The target is a DUF6265 family protein from Gammaproteobacteria.

Target sequence: MYLLRYAIFLTIIFAPLTQASMDCRSLDALDWILGSWVSESSQRTYKEHWSKVSDDTYEGYSEVTLSSGKNSGYESLRLVNMAGNIFYLAKVSENTLPIAFKLVSCSKGRLHFENIDHDFPQSIQYSYNSAGNLSVLVAGSGNKGFKLNFDRSTLIK

Starting minibinder sequence: VAFAAFNGDDGYIRAIALKALSDDDYEEFSKVFKKKKSKKDKDNSAVSELIYLYGDRAFAKENGIEGLSDEEFNKEAKKLKKKVKEEEKKNQ

This is the structural model for those sequences.
Amino acid sequence: MYLLRYAIFLTIIFAPLTQASMDCRSLDALDWILGSWVSESSQRTYKEHWSKVSDDTYEGYSEVTLSSGKNSGYESLRLVNMAGNIFYLAKVSENTLPIAFKLVSCSKGRLHFENIDHDFPQSIQYSYNSAGNLSVLVAGSGNKGFKLNFDRSTLIK
Amino acid sequence: VAFAAFNGDDGYIRAIALKALSDDDYEEFSKVFKKKKSKKDKDNSAVSELIYLYGDRAFAKENGIEGLSDEEFNKEAKKLKKKVKEEEKKNQ
């Protein structure tokens, strides 16, 4: 049985480079993060919100909502594009300054931010699927870490 | 995310301790858990003892390790929470 009878001309088709190279250098590739997100437990709700401010800045925040319905805490968030490098800035009110995490890799629905010089966390990973689920892994050195699972907030209010 | 980007030492233990607080305790103690800690302040304060009490319990649960009983934990937690309130009043 002959496996190959024809000379296959190897046509080098230049795949469009724009699909692979654009994903990590523009906030447009991160636009799926925009909107409101809720992670619920029996006692405590974590909320996160992102809005577009400009082509180079997304602004966000996190809140804790207690089972009483009272908001207790605020974390200011930003995604900023600085000459093709994207930074995740997180500021809890107790810090004087934000902590910066650099976007070191991304793919469709996945973002990996790092600051290896920070004590904890050193890594923040957002993973989004089309069902509307967002998983956020907050990690440090070794086995240090925890995960939060968010759903997109579709309010009936 | 998750109020985890603290300055100072022991960021992981502080983060998991913060997550382990009850709602009532979160409202009262979350700010002191998030504040920057020096090594000297950690070793010499009721806040540091309370952080480690909650952090060690959370770590033990996550890793399937036996820790303090609920009775022992609640007794020590009540003692340390009272001391933290007293220390915070003196510092304000």

Every structure and every effect on binding described here is a computational prediction, not a measurement.

How does the binder substitution L18K affect the bound state?

It is predicted to be strongly destabilised. L18, in the first helix, only grazes target R44, yet with lysine there the binder cannot be placed reliably. One possible reason is repulsion between the new charge and that arginine. The starting design remains the parent sequence.

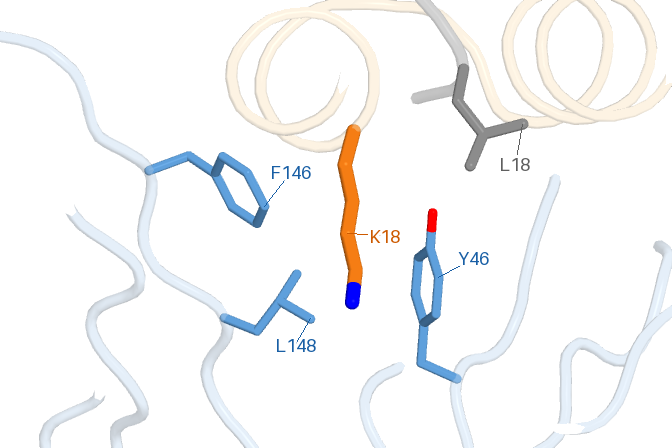
L18K is overlaid on the earlier pose near target Y46, F146 and L148, with the old side chain gray, the new one orange and target residues blue. Dashes in these pictures mark polar contacts in a single prediction; the description keeps to bonds found in a majority of the models.

Say we engineer F3Y into the binder. Gain, loss, or no real change in binding?

A large predicted loss. F3, in the N-terminal loop, rests against target E63, V64, G73, Y74, E75 and V92 and makes a backbone hydrogen bond to E75. Tyrosine leaves no dependable binding mode, suggesting that this site cannot accommodate the added hydroxyl.

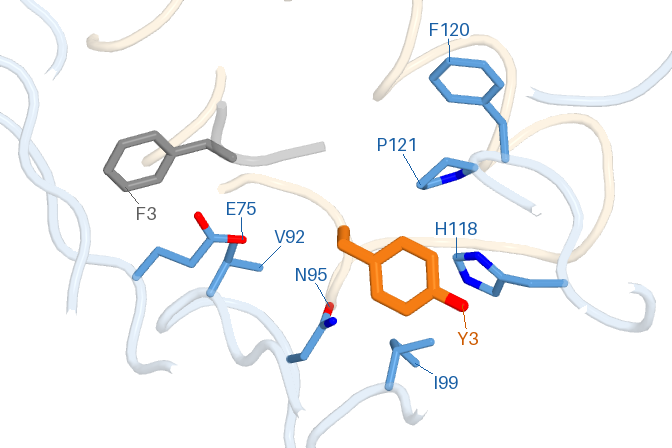
F3Y is overlaid on the earlier pose near target E75, V92, N95 and H118.

What is the binding consequence of F6W/S22V?

Sharply reduced binding is predicted. Both are loop positions: F6 makes a backbone hydrogen bond to target H118, while S22 brushes target Q43 and R44. The variant has no convincing docked arrangement. Tryptophan may be too bulky, but this step cannot separate the two substitutions.

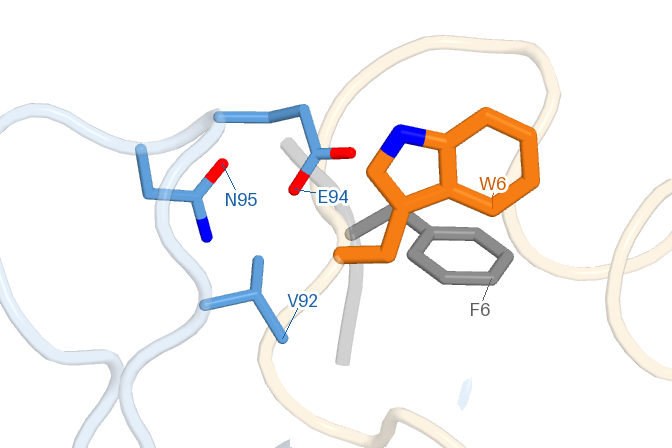
F6W is shown with target V92, E94 and N95.

How would you characterise the impact of E27N/K34F on the bound state?

The modelled complex is destabilised. In the second helix, E27 lies against target L66 and forms a salt bridge with K70, whereas N27 hardly reaches either. K34 contacts target E94, but F34 finds no steady partner. Binder N7 and Y12 also lose packing against target N95 and G145, respectively. Removing complementary charges plausibly contributes.

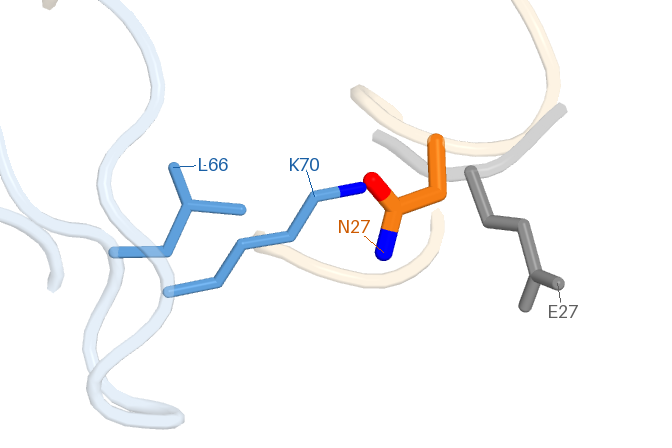
E27N appears beside target L66 and K70, with the old binder overlaid on the new pose.

Suppose the binder carries K19R. Gain, loss, or no real change?

A predicted gain, and K19R enters the parent sequence. At this first-helix position, both residues make a backbone hydrogen bond to target R44 and lean on F146. Arginine's flat, charged end may suit the aromatic ring better, though the unchanged contacts do not explain the gain.

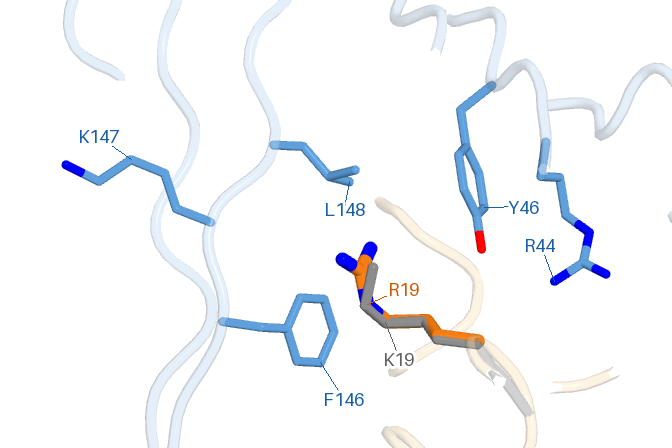
K19R is shown with target R44, Y46 and F146.

How would you summarise the binding consequence of R19I?

Binding is expected to fall steeply. Where R19 engages target R44 and F146, isoleucine leaves the whole binder's placement uncertain. The position seems to prefer a long, positively charged side chain to a short, branched one.

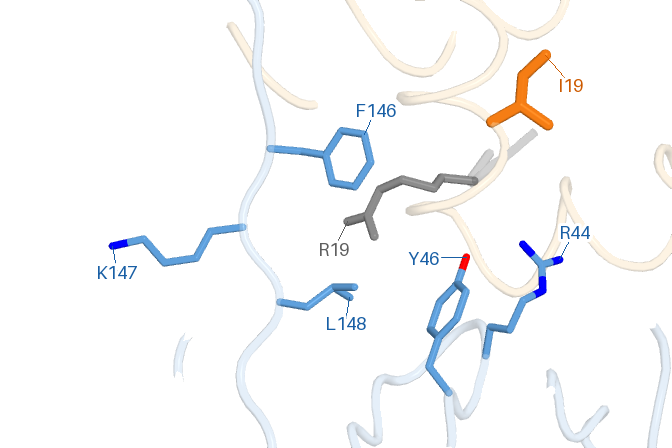
R19I is overlaid on the earlier pose near target R44, Y46 and F146.

What does F3P/K31Y do to the bound state?

It is greatly destabilised in the prediction. P3 contacts only target F146, giving up F3's broad packing across the strands, and the backbone hydrogen bond to target E75 shifts to binder A2. Binder V1 loses contact with target E48 and F150. Meanwhile, Y31 only skims target E94, with which K31 forms a salt bridge. Either substitution could be costly.

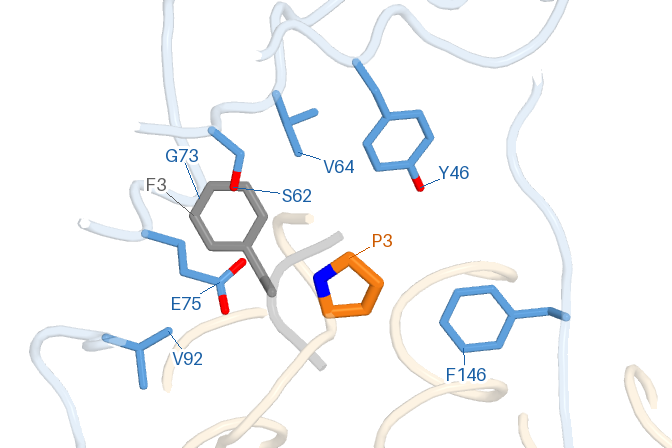
F3P is shown with target Y46, V64, E75, V92 and F146.

Say we introduce D23E/E27K. Does binding gain, lose, or stay the same?

The computed loss is large, and no reliable complex emerges. D23, in the second helix, forms a salt bridge with target R44 and hydrogen bonds to S67, a geometry that the longer glutamate may upset. E27K puts a positive charge where E27 pairs with target K70. Their separate effects are unresolved.

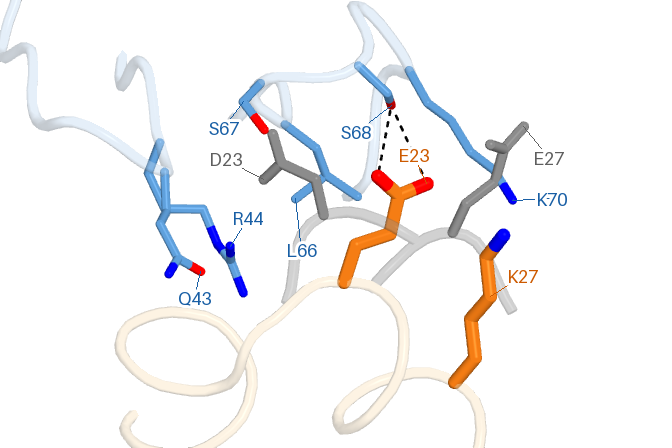
D23E/E27K is shown with target R44, L66, S67 and K70.

What does N7D/L18Q mean for binding to the target?

Enhanced binding is predicted, and both substitutions join the parent sequence. Q18 keeps the backbone hydrogen bond that L18 makes to target R44, adds a hydrogen bond to Y46, and packs against Y46 and V64. Its uncharged amide appears well suited to this partly polar spot.

In the loop, D7 trades a backbone hydrogen bond to target N95 for contact with I99. Binder A5 shifts from target I99 and F101 to E75 and A90, and binder R14 gains a salt bridge with target E94. Neither substitution can be credited alone.

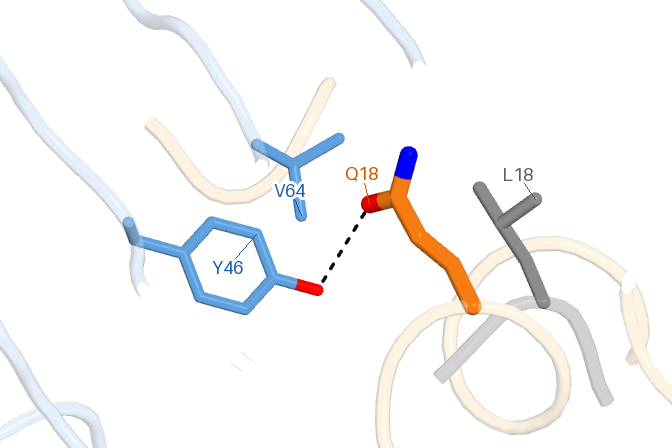
L18Q is shown with target Y46 and V64.

How does the bound state respond to Q18A/D23K?

It is predicted to be severely destabilised, with no trustworthy placement. Alanine lacks the amide that bonds to target Y46. Lysine reverses the charge facing target R44, replacing an aspartate that also hydrogen bonds to the S67 and S68 backbone. Both changes plausibly hurt.

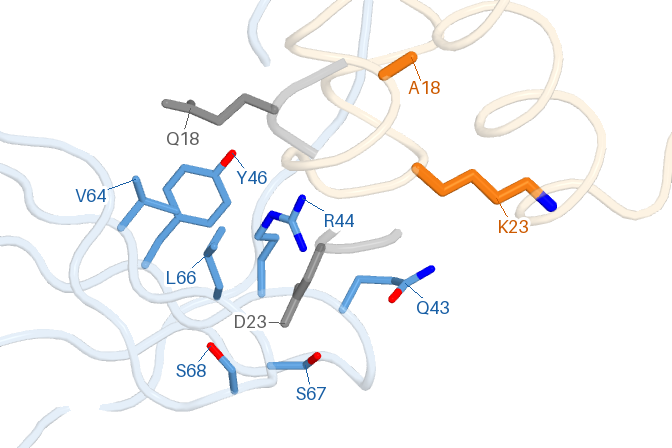
Q18A/D23K is overlaid on the earlier pose near target R44, Y46, V64 and S67.

Suppose we make V1M. Gain, loss, or no real change?

A large loss is computed. V1 nestles among target E48, Y126, V136 and F150, with backbone hydrogen bonds to E75 and Y88. M1 keeps Y88 and F150 but packs against Y46, S62 and L148, and its backbone bonds to E48 and Y126 in place of E75. The longer side chain seems to reseat the terminus less favorably, despite its new contacts.

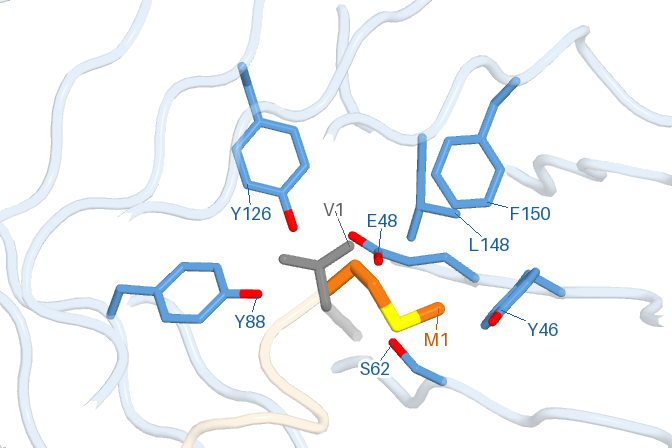
V1M is shown with target Y46, E48, Y88, Y126 and F150.

How would you sum up the effect of Y12M/Q18V on binding?

Much weaker binding is expected, and the binder has no well-defined position. Methionine removes the first-helix ring that lies against target F120 and K144, while valine cannot reproduce Q18's hydrogen bond to target Y46. Either loss might be responsible.

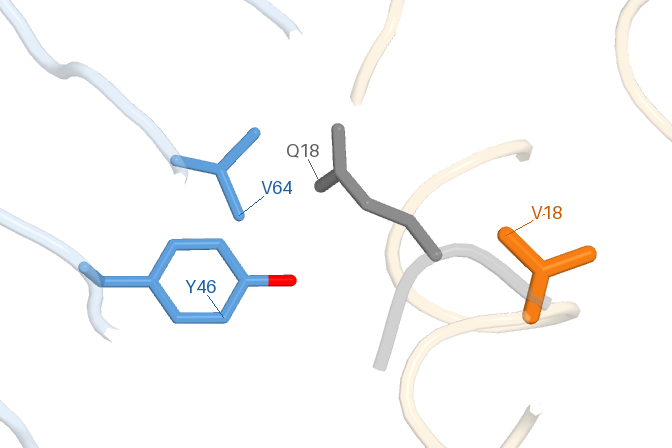
Q18V is overlaid on the earlier pose near target Y46 and V64.

What impact does D23H have on the bound state?

Strong destabilisation is predicted, with no credible docking. This step isolates position 23. Histidine is bulkier and lacks the negative charge, so it probably cannot replace aspartate's salt bridge to target R44 or its hydrogen bonds to the S67 and S68 loop.

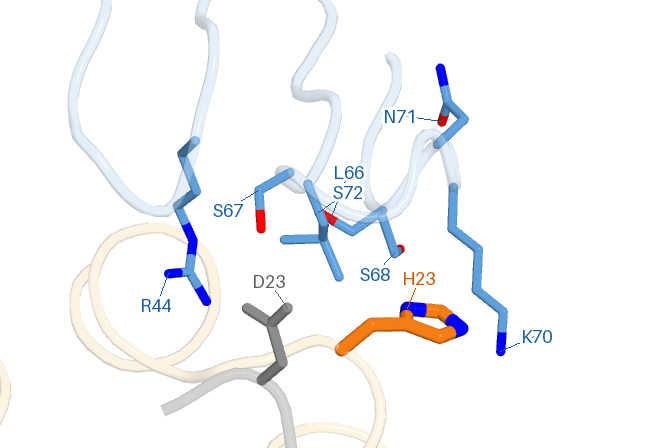
D23H is shown with target R44, L66, S67 and S68.

Say we build in F3L/F6Y. Gain, loss, or no real change?

A predicted gain, and both substitutions pass into the parent sequence. L3 keeps the backbone hydrogen bond to target E75 and most of F3's packing, losing Y46 but adding S62, E63 and V92. Y6 retains the backbone bond to target H118 while its packing moves from V92 to E94. Binder D23 gains a further hydrogen bond to target S68. Position 3 evidently needs no aromatic ring, although the gain belongs to the pair.

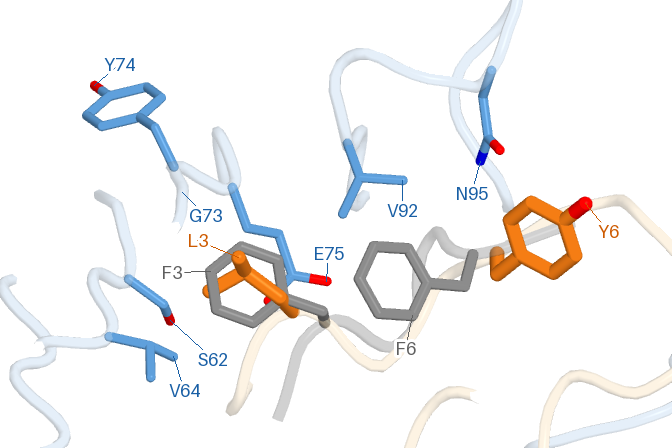
F3L/F6Y is shown with target S62, V64, E75, V92 and N95.

What follows for binding from Y12M/R19Q?

Greatly reduced binding is predicted. Y12 lies against target F120, K144 and G145, and R19 against F146, but the variant cannot be docked with confidence. The missing ring, the missing charge or both may matter, since neither substitution is tested alone.

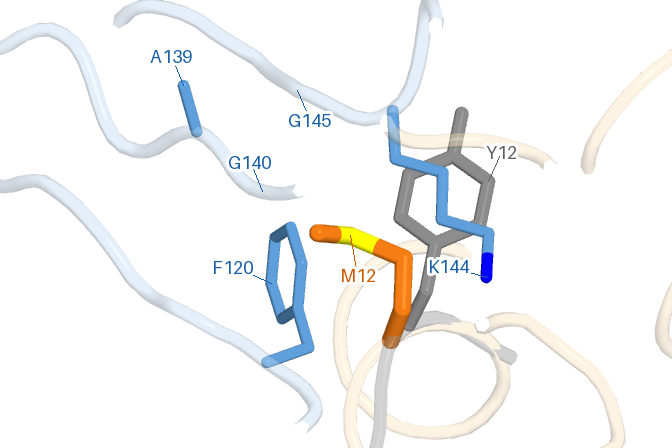
Y12M is overlaid on the earlier pose near target F120, K144 and G145.

The best design overall carries F3L/F6Y/N7D/L18Q/K19R. It has a confidently modelled interface and is predicted to bind far better than the start.

Final sequence: VALAAYDGDDGYIRAIAQRALSDDDYEEFSKVFKKKKSKKDKDNSAVSELIYLYGDRAFAKENGIEGLSDEEFNKEAKKLKKKVKEEEKKNQ

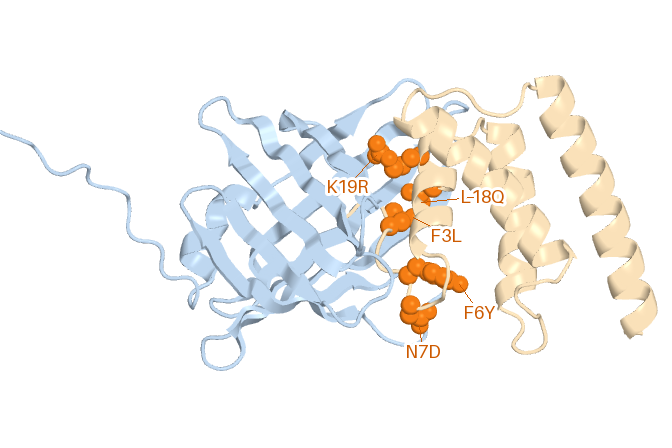
The whole final complex shows the target in pale blue and the binder in pale orange, with side chains that differ from the start as orange spheres.

For this target, the predictions favor an N-terminal loop held by backbone hydrogen bonds to target E75, Y88, N95 and H118. Within that binder loop, they prefer compact valine at position 1 and nonpolar leucine or phenylalanine at 3, and they accommodate Y6 and D7. In the binder's helices, they favor arginine at 19 against target F146 and aspartate at 23 between target R44 and the S67 loop. Paired substitutions also support, less directly, tyrosine at 12, glutamine at 18, and second-helix charges that complement target K70 and E94.

The clearest things to avoid in the binder are methionine at 1, tyrosine at 3, lysine at 18, isoleucine at 19 and histidine at 23. Proline at 3 and glutamate or lysine at 23 are also suspect, though each is seen only alongside another substitution.